# An antibody Fv against a DUF3562 domain-containing protein

Our target was a DUF3562 domain-containing protein from Streptomycetaceae: MTWVWPEDEEAMRLVATRLKSAHPGADPATVEALVAGAYDELRDAKVRTFIPILTERRVRALLAMPPPDNRPTPES

We started from this Fv, its heavy chain (HC) and light chain (LC) each numbered sequentially: VH: EVQLVESGGGLIQPGGSLRLSCAASGLTISDYDMHWVRQAPGKGLEWVSVLERDGSTNYADSVKGRFTISRNNSKNTLYLQMNSLRAEDTAIYYCARFRWLEDPSWGQGTLVTVSS VL: DIQMTQSPSSVSASVGDRVTITCRASQGIGASLAWYQQKPGKAPQLLIYAAKILASGVPPRFSGSGSGTDFTLTITSLQPEDFASYYCQQLQKNRRTTFGGGTKVEIK

Backbone model:
Amino acid sequence: MTWVWPEDEEAMRLVATRLKSAHPGADPATVEALVAGAYDELRDAKVRTFIPILTERRVRALLAMPPPDNRPTPES
Amino acid sequence: EVQLVESGGGLIQPGGSLRLSCAASGLTISDYDMHWVRQAPGKGLEWVSVLERDGSTNYADSVKGRFTISRNNSKNTLYLQMNSLRAEDTAIYYCARFRWLEDPSWGQGTLVTVSS
Amino acid sequence: DIQMTQSPSSVSASVGDRVTITCRASQGIGASLAWYQQKPGKAPQLLIYAAKILASGVPPRFSGSGSGTDFTLTITSLQPEDFASYYCQQLQKNRRTTFGGGTKVEIK
């Protein structure tokens, strides 16, 4: 598993738990890898209280991307 | 547009030294973990070293103690100082930025040949 | 370090064939694995990240599976442009990364 600052470990577990619950069709290990990757992009942030929120938003956006079959998706 | 351009490769005798450079444009190298990866002719990719954005370094066991990764932020340039070169160091050397969730950036490589 | 054992080292196949490439990690890496395609004289290009997620612009005939230690890249209908070498890559803490030994896919 990737490195997470000790102060962020519980927050990242909670983010992963929420994302797994919201996306039951996604492989749990893949969700955890996405959370670790998004956290890594943010680990040097000056204001650390936003890291969990921004991590969750980044991964949610990645999990919502359409499949690569290029079929048009209606706008809602 | 991100561009990484390696230079400084060449022919060197065993025991010699070379310094490779990787000039970056379209990204600020101090904002990212920057890597060196090599590929011997006809062989696979081998990770060599990383310089993390916080200045921490790490090396493959095969080069530890002989190679030093560094950067000059004002020139936006990554370096690999290679000492005590051996024949098995012969390879194309790439600098790279890996991202977990996005396409990596690679240079086109610079060839290092270590031969008598 | 985590060693990546990739197999086969080469495969000859015909257009339309199903090709399967495997990587095994010497210890568990979750799903922190990427697959790359490299054509001669070119830098590697990302196909798959997080073991299963197709990179942008990658055709759906490519798929990835696995977690933990055992991973598979599958090409369901080989095309002439898929003629290349393929590598897995793992990322781990302290930013040490390692690649599999590579698989050269040749068209019969």

Every structure and binding outcome here came from prediction, not measurement.

## Trial 1: LC K52S

With LC K52S, predicted binding was essentially unchanged. This CDR-L2 lysine had formed a salt bridge with target D27, whereas serine hydrogen-bonded to target T30, perhaps an even trade. The starting Fv remained our working design.

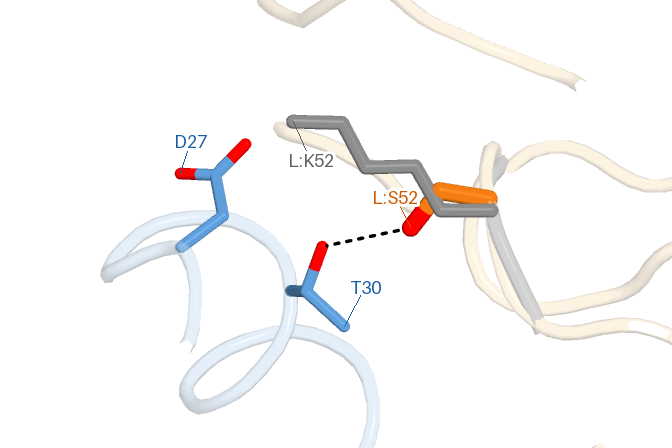
LC K52S near target D27 and T30, with the old side chain gray, the new one orange and target residues blue. Only one of the repeated predictions is pictured each time, with dashes for its possible hydrogen bonds; the text goes by what most predictions agree on, which may be fewer bonds.

## Trial 2: HC R53S + HC L101F + LC L54M

The predicted effect of HC R53S + HC L101F + LC L54M was neutral. In CDR-H2, serine replaced salt bridges to target D40 and D44 with a hydrogen bond to D44. In CDR-H3, phenylalanine kept target G37, A38 and L62 but exchanged L34 for E41. The methionine let go of target P68, and the Fv shifted. We kept none of this.

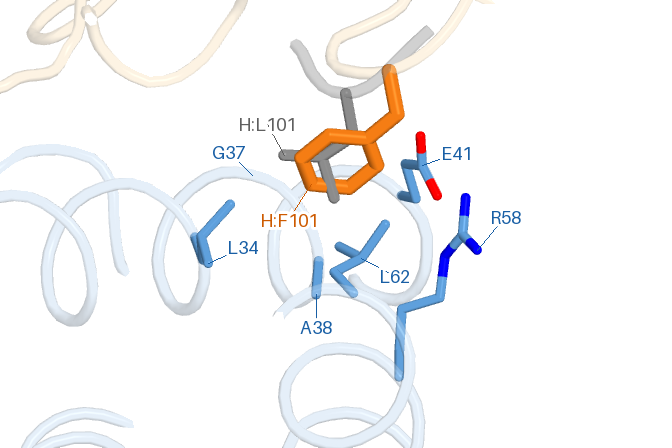
HC L101F among target L34, G37, A38, E41 and L62.

## Trial 3: HC R53S + HC R99Y + LC I53V

Predicted affinity fell sharply with HC R53S + HC R99Y + LC I53V. The arginines had paired with target D40, E41 and D44, and the isoleucine had rested on target T30. The variant could not be placed reliably, so we could only suspect that removing both positive charges beside that acidic patch was costly.

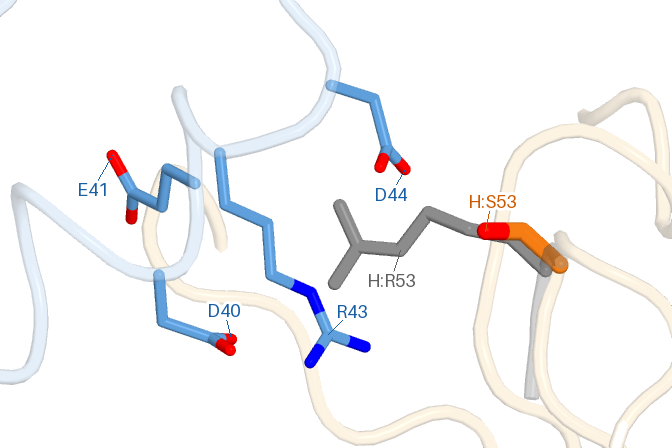
HC R53S overlaid on the earlier pose, near target D40, R43 and D44.

## Trial 4: LC S32D + LC I53V + LC R95H

For LC S32D + LC I53V + LC R95H, computed binding went down steeply. The serine had grazed target T2 and A33, the isoleucine had met T30, and the arginine had paired with D40. A more negative binder may have suited this acidic surface poorly, but no dependable structure emerged.

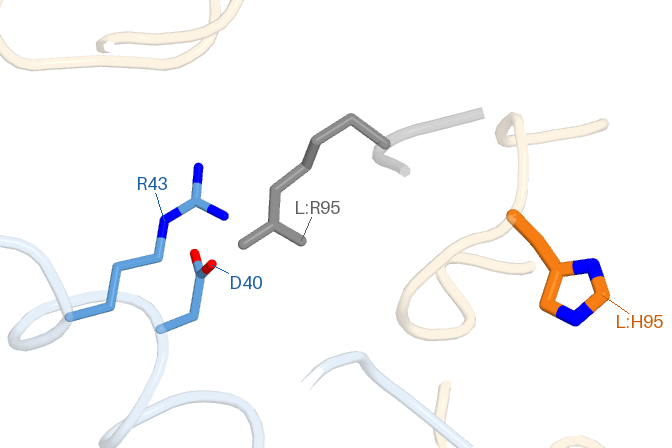
LC R95H overlaid on the earlier pose, beside target D40 and R43.

## Trial 5: HC W100L + HC D103N + LC I53M

Predicted binding was improved by HC W100L + HC D103N + LC I53M. Where tryptophan had covered target T2, A36 and G37, leucine met only G37, and HC position 103 made no lasting contact either way. The flexible methionine kept target T30 and also reached L34. That hydrophobic packing may have helped, although no change was tested alone. All three entered the working design.

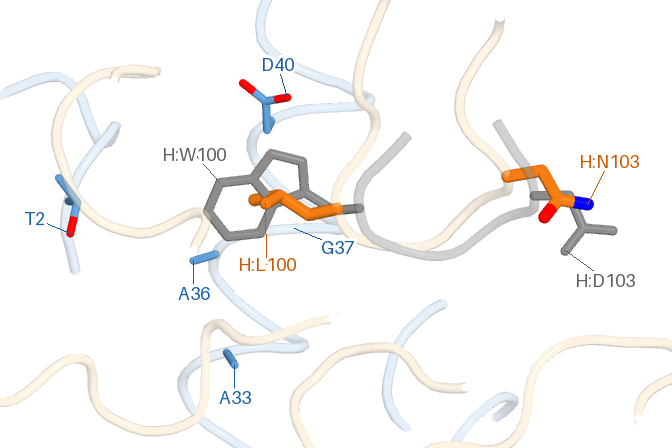
HC W100L + HC D103N, with target T2, A36 and G37.

## Trial 6: HC L101D + HC E102Q + LC N94D

HC L101D + HC E102Q + LC N94D was expected to reduce affinity greatly. The leucine had nestled among target L34, G37, A38, E41 and L62, and the glutamate had paired with R58, while the asparagine had no steady partner. The new arrangement was uncertain, but burying a carboxylate in that largely nonpolar patch was a plausible penalty.

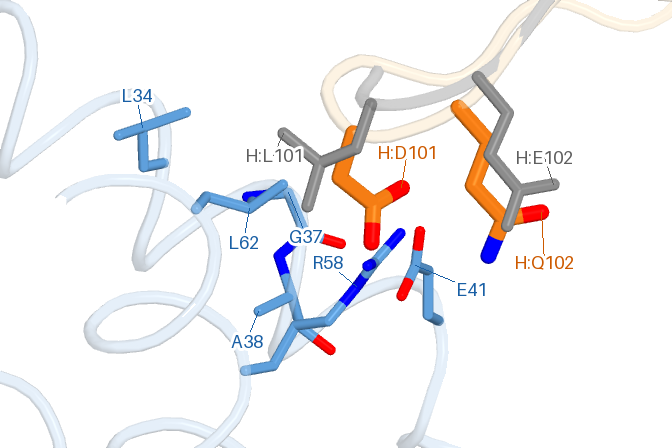
HC L101D + HC E102Q overlaid on the earlier pose, near target L34, E41, R58 and L62.

## Trial 7: LC A31V

With LC A31V alone, predicted affinity fell. Alanine in CDR-L1 had sat against target A29, whereas valine met T30. The Fv moved, LC Y49 and A50 lost target L34, and HC R53 lost its bridge to target D40. Apparently there was little room for a branched side chain.

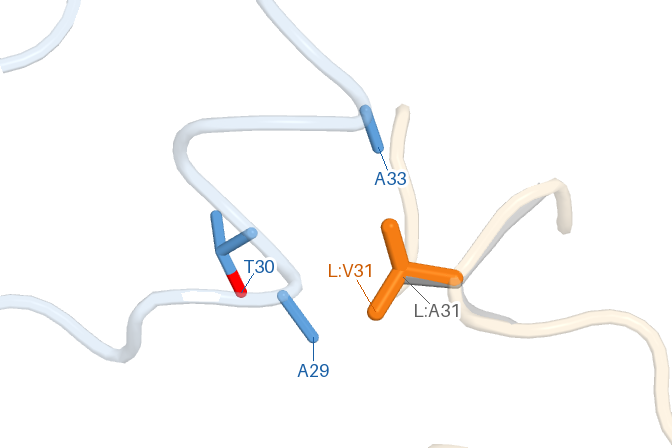
LC A31V near target A29, T30 and A33, with the old binder overlaid on the new pose.

## Trial 8: HC L101Q + LC A50N + LC R95Y

The predicted effect of HC L101Q + LC A50N + LC R95Y was strongly negative. Both leucine and alanine had touched target L34, with the alanine backbone hydrogen-bonding to T30, and the arginine had engaged target W3 and D40. Polar amides probably suited the L34 patch poorly, though the new contacts could not be trusted.

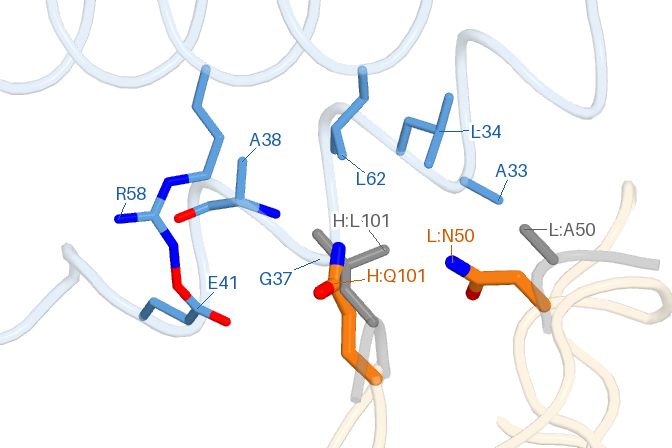
HC L101Q + LC A50N around target L34, G37, A38 and L62.

## Trial 9: LC A50R + LC L54Y + LC Q92Y

Computed binding went far down with LC A50R + LC L54Y + LC Q92Y. The alanine had lain against target T30 and L34, the leucine against P68, and the glutamine just within reach of T2. Larger side chains may have crowded the interface, but there was no convincing pose to check.

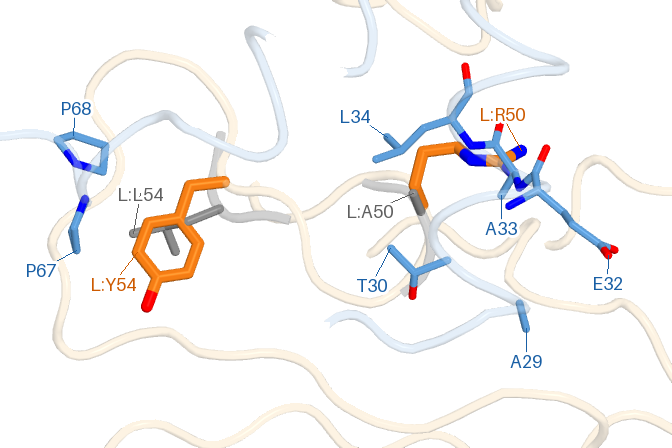
LC A50R + LC L54Y overlaid on the earlier pose, near target T30, L34 and P68.

## Trial 10: HC L101F + LC Y49L + LC K52Q

After HC L101F + LC Y49L + LC K52Q, predicted binding was greatly reduced, and the geometry was unresolved. The old leucine and the framework tyrosine had shared target L34, and the lysine had bridged to D27. Earlier variants had tolerated HC L101F or loss of that lysine, so suspicion fell on LC Y49L, without proof.

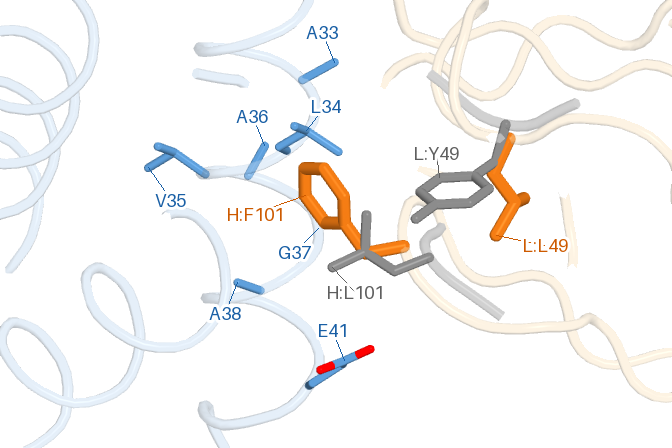
HC L101F + LC Y49L overlaid on the earlier pose, near target L34, G37 and A38.

## Trial 11: HC D31Y + HC L100M + LC S32D

Predicted affinity held steady with HC D31Y + HC L100M + LC S32D. Tyrosine gave up a faint contact with target D44, methionine met G37 as leucine had, and aspartate skimmed A33 as serine had. Little differed at these sites, and the working design stood.

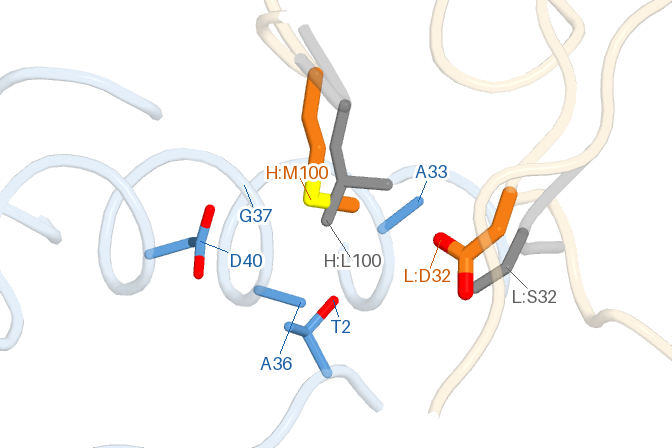
HC L100M + LC S32D beside target A33, A36 and G37.

## Trial 12: LC N94K

With LC N94K, predicted affinity rose sharply. This CDR-L3 asparagine had lacked a stable partner, but lysine lay against target W3, and LC L91 gained a backbone hydrogen bond to W3 too. Lysine's long, positively charged side chain suits an aromatic ring, and these gains seemingly outweighed the lost bridge from HC R53 to target D40. We carried the change forward.

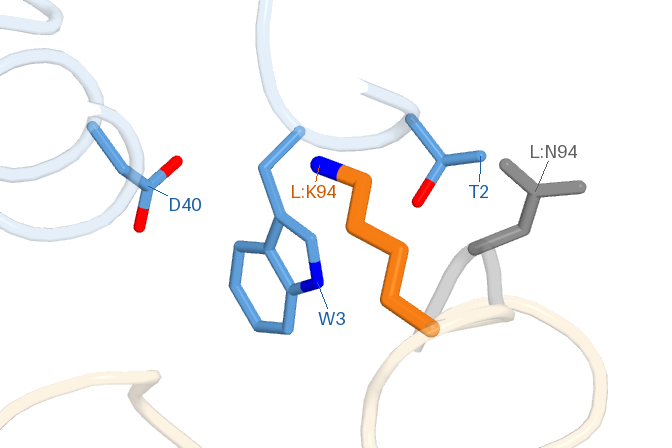
LC N94K with target T2, W3 and D40.

## Trial 13: HC R99Y + HC L100H + LC K93L

HC R99Y + HC L100H + LC K93L sent computed binding steeply down. The arginine had by now paired with target D40, whereas tyrosine only brushed E41. Histidine kept target W3 and G37 but lost A36. LC position 93 stayed unengaged, yet neighboring LC K94 came off target W3. Any of these losses could have mattered.

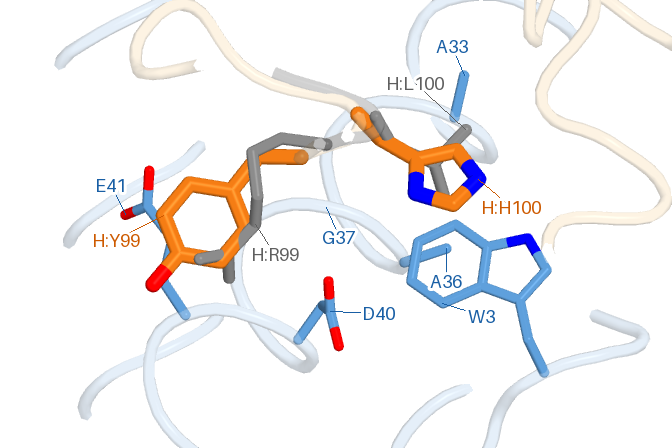
HC R99Y + HC L100H near target W3, A36, G37, D40 and E41.

## Trial 14: LC K93D

LC K93D left predicted binding about the same. Neither side chain held on to the target, which probably explained why reversing the charge mattered so little. The working design stayed as it was.

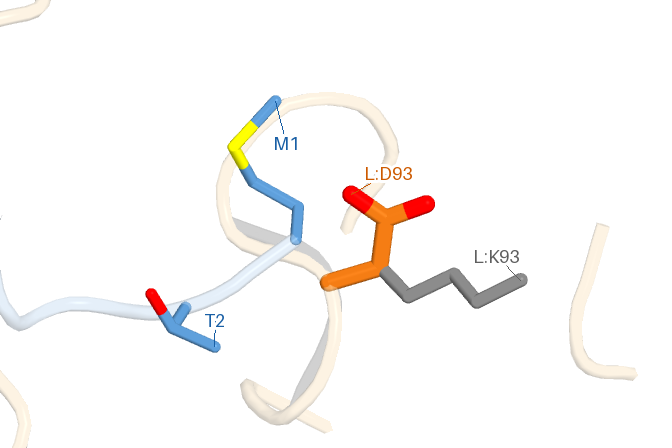
LC K93D with target M1 and T2.

## Trial 15: LC S32K + LC Q92H + LC K93D

LC S32K + LC Q92H + LC K93D was expected to enhance affinity. Serine had only grazed target A33, but lysine settled against W3. Histidine exchanged a backbone hydrogen bond to target T2 for a light touch on W3, and the aspartate had no partner. The new lysine looked the likeliest contributor, though it was not isolated. We kept all three.

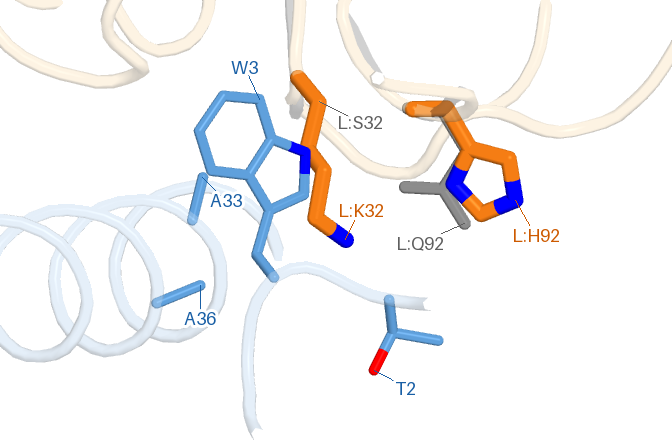
LC S32K + LC Q92H near target T2, W3 and A33.

## What this target wanted

The best design combined HC W100L + HC D103N with LC S32K + LC I53M + LC Q92H + LC K93D + LC N94K, and its predicted affinity was far above the start: VH: EVQLVESGGGLIQPGGSLRLSCAASGLTISDYDMHWVRQAPGKGLEWVSVLERDGSTNYADSVKGRFTISRNNSKNTLYLQMNSLRAEDTAIYYCARFRLLENPSWGQGTLVTVSS VL: DIQMTQSPSSVSASVGDRVTITCRASQGIGAKLAWYQQKPGKAPQLLIYAAKMLASGVPPRFSGSGSGTDFTLTITSLQPEDFASYYCQQLHDKRRTTFGGGTKVEIK

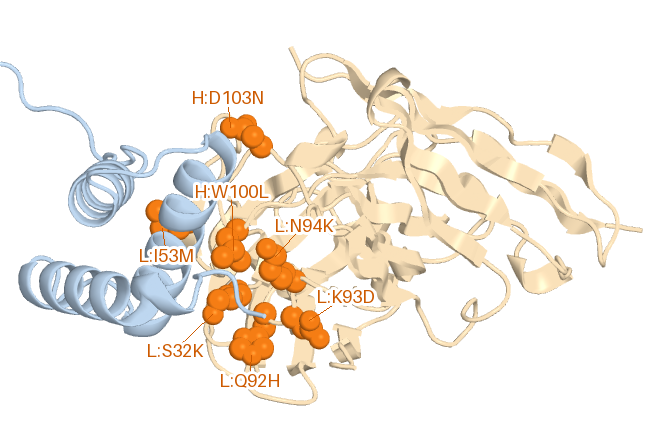
The whole final complex, with the target pale blue, the binder pale orange and side chains differing from the start as orange spheres.

So what did the predictions favor? First, they favored surrounding target W3, here with lysines at LC 32 and 94 and leucines at LC 91 and HC 100. Second, they favored hydrophobic cover around target L34, G37 and L62, supplied by HC L101, LC Y49 and LC M53, with small alanines at LC 31 and 50. Third, complementary charges remained: HC R53 and R99 ended up paired with target D44, HC D31 with target K46, and the replaceable LC K52 with target D27.

They disfavored valine at LC 31. On less direct evidence from combined changes, they also argued against polar residues at HC 101, larger ones at LC 50, and giving up LC Y49, LC R95 or HC R99.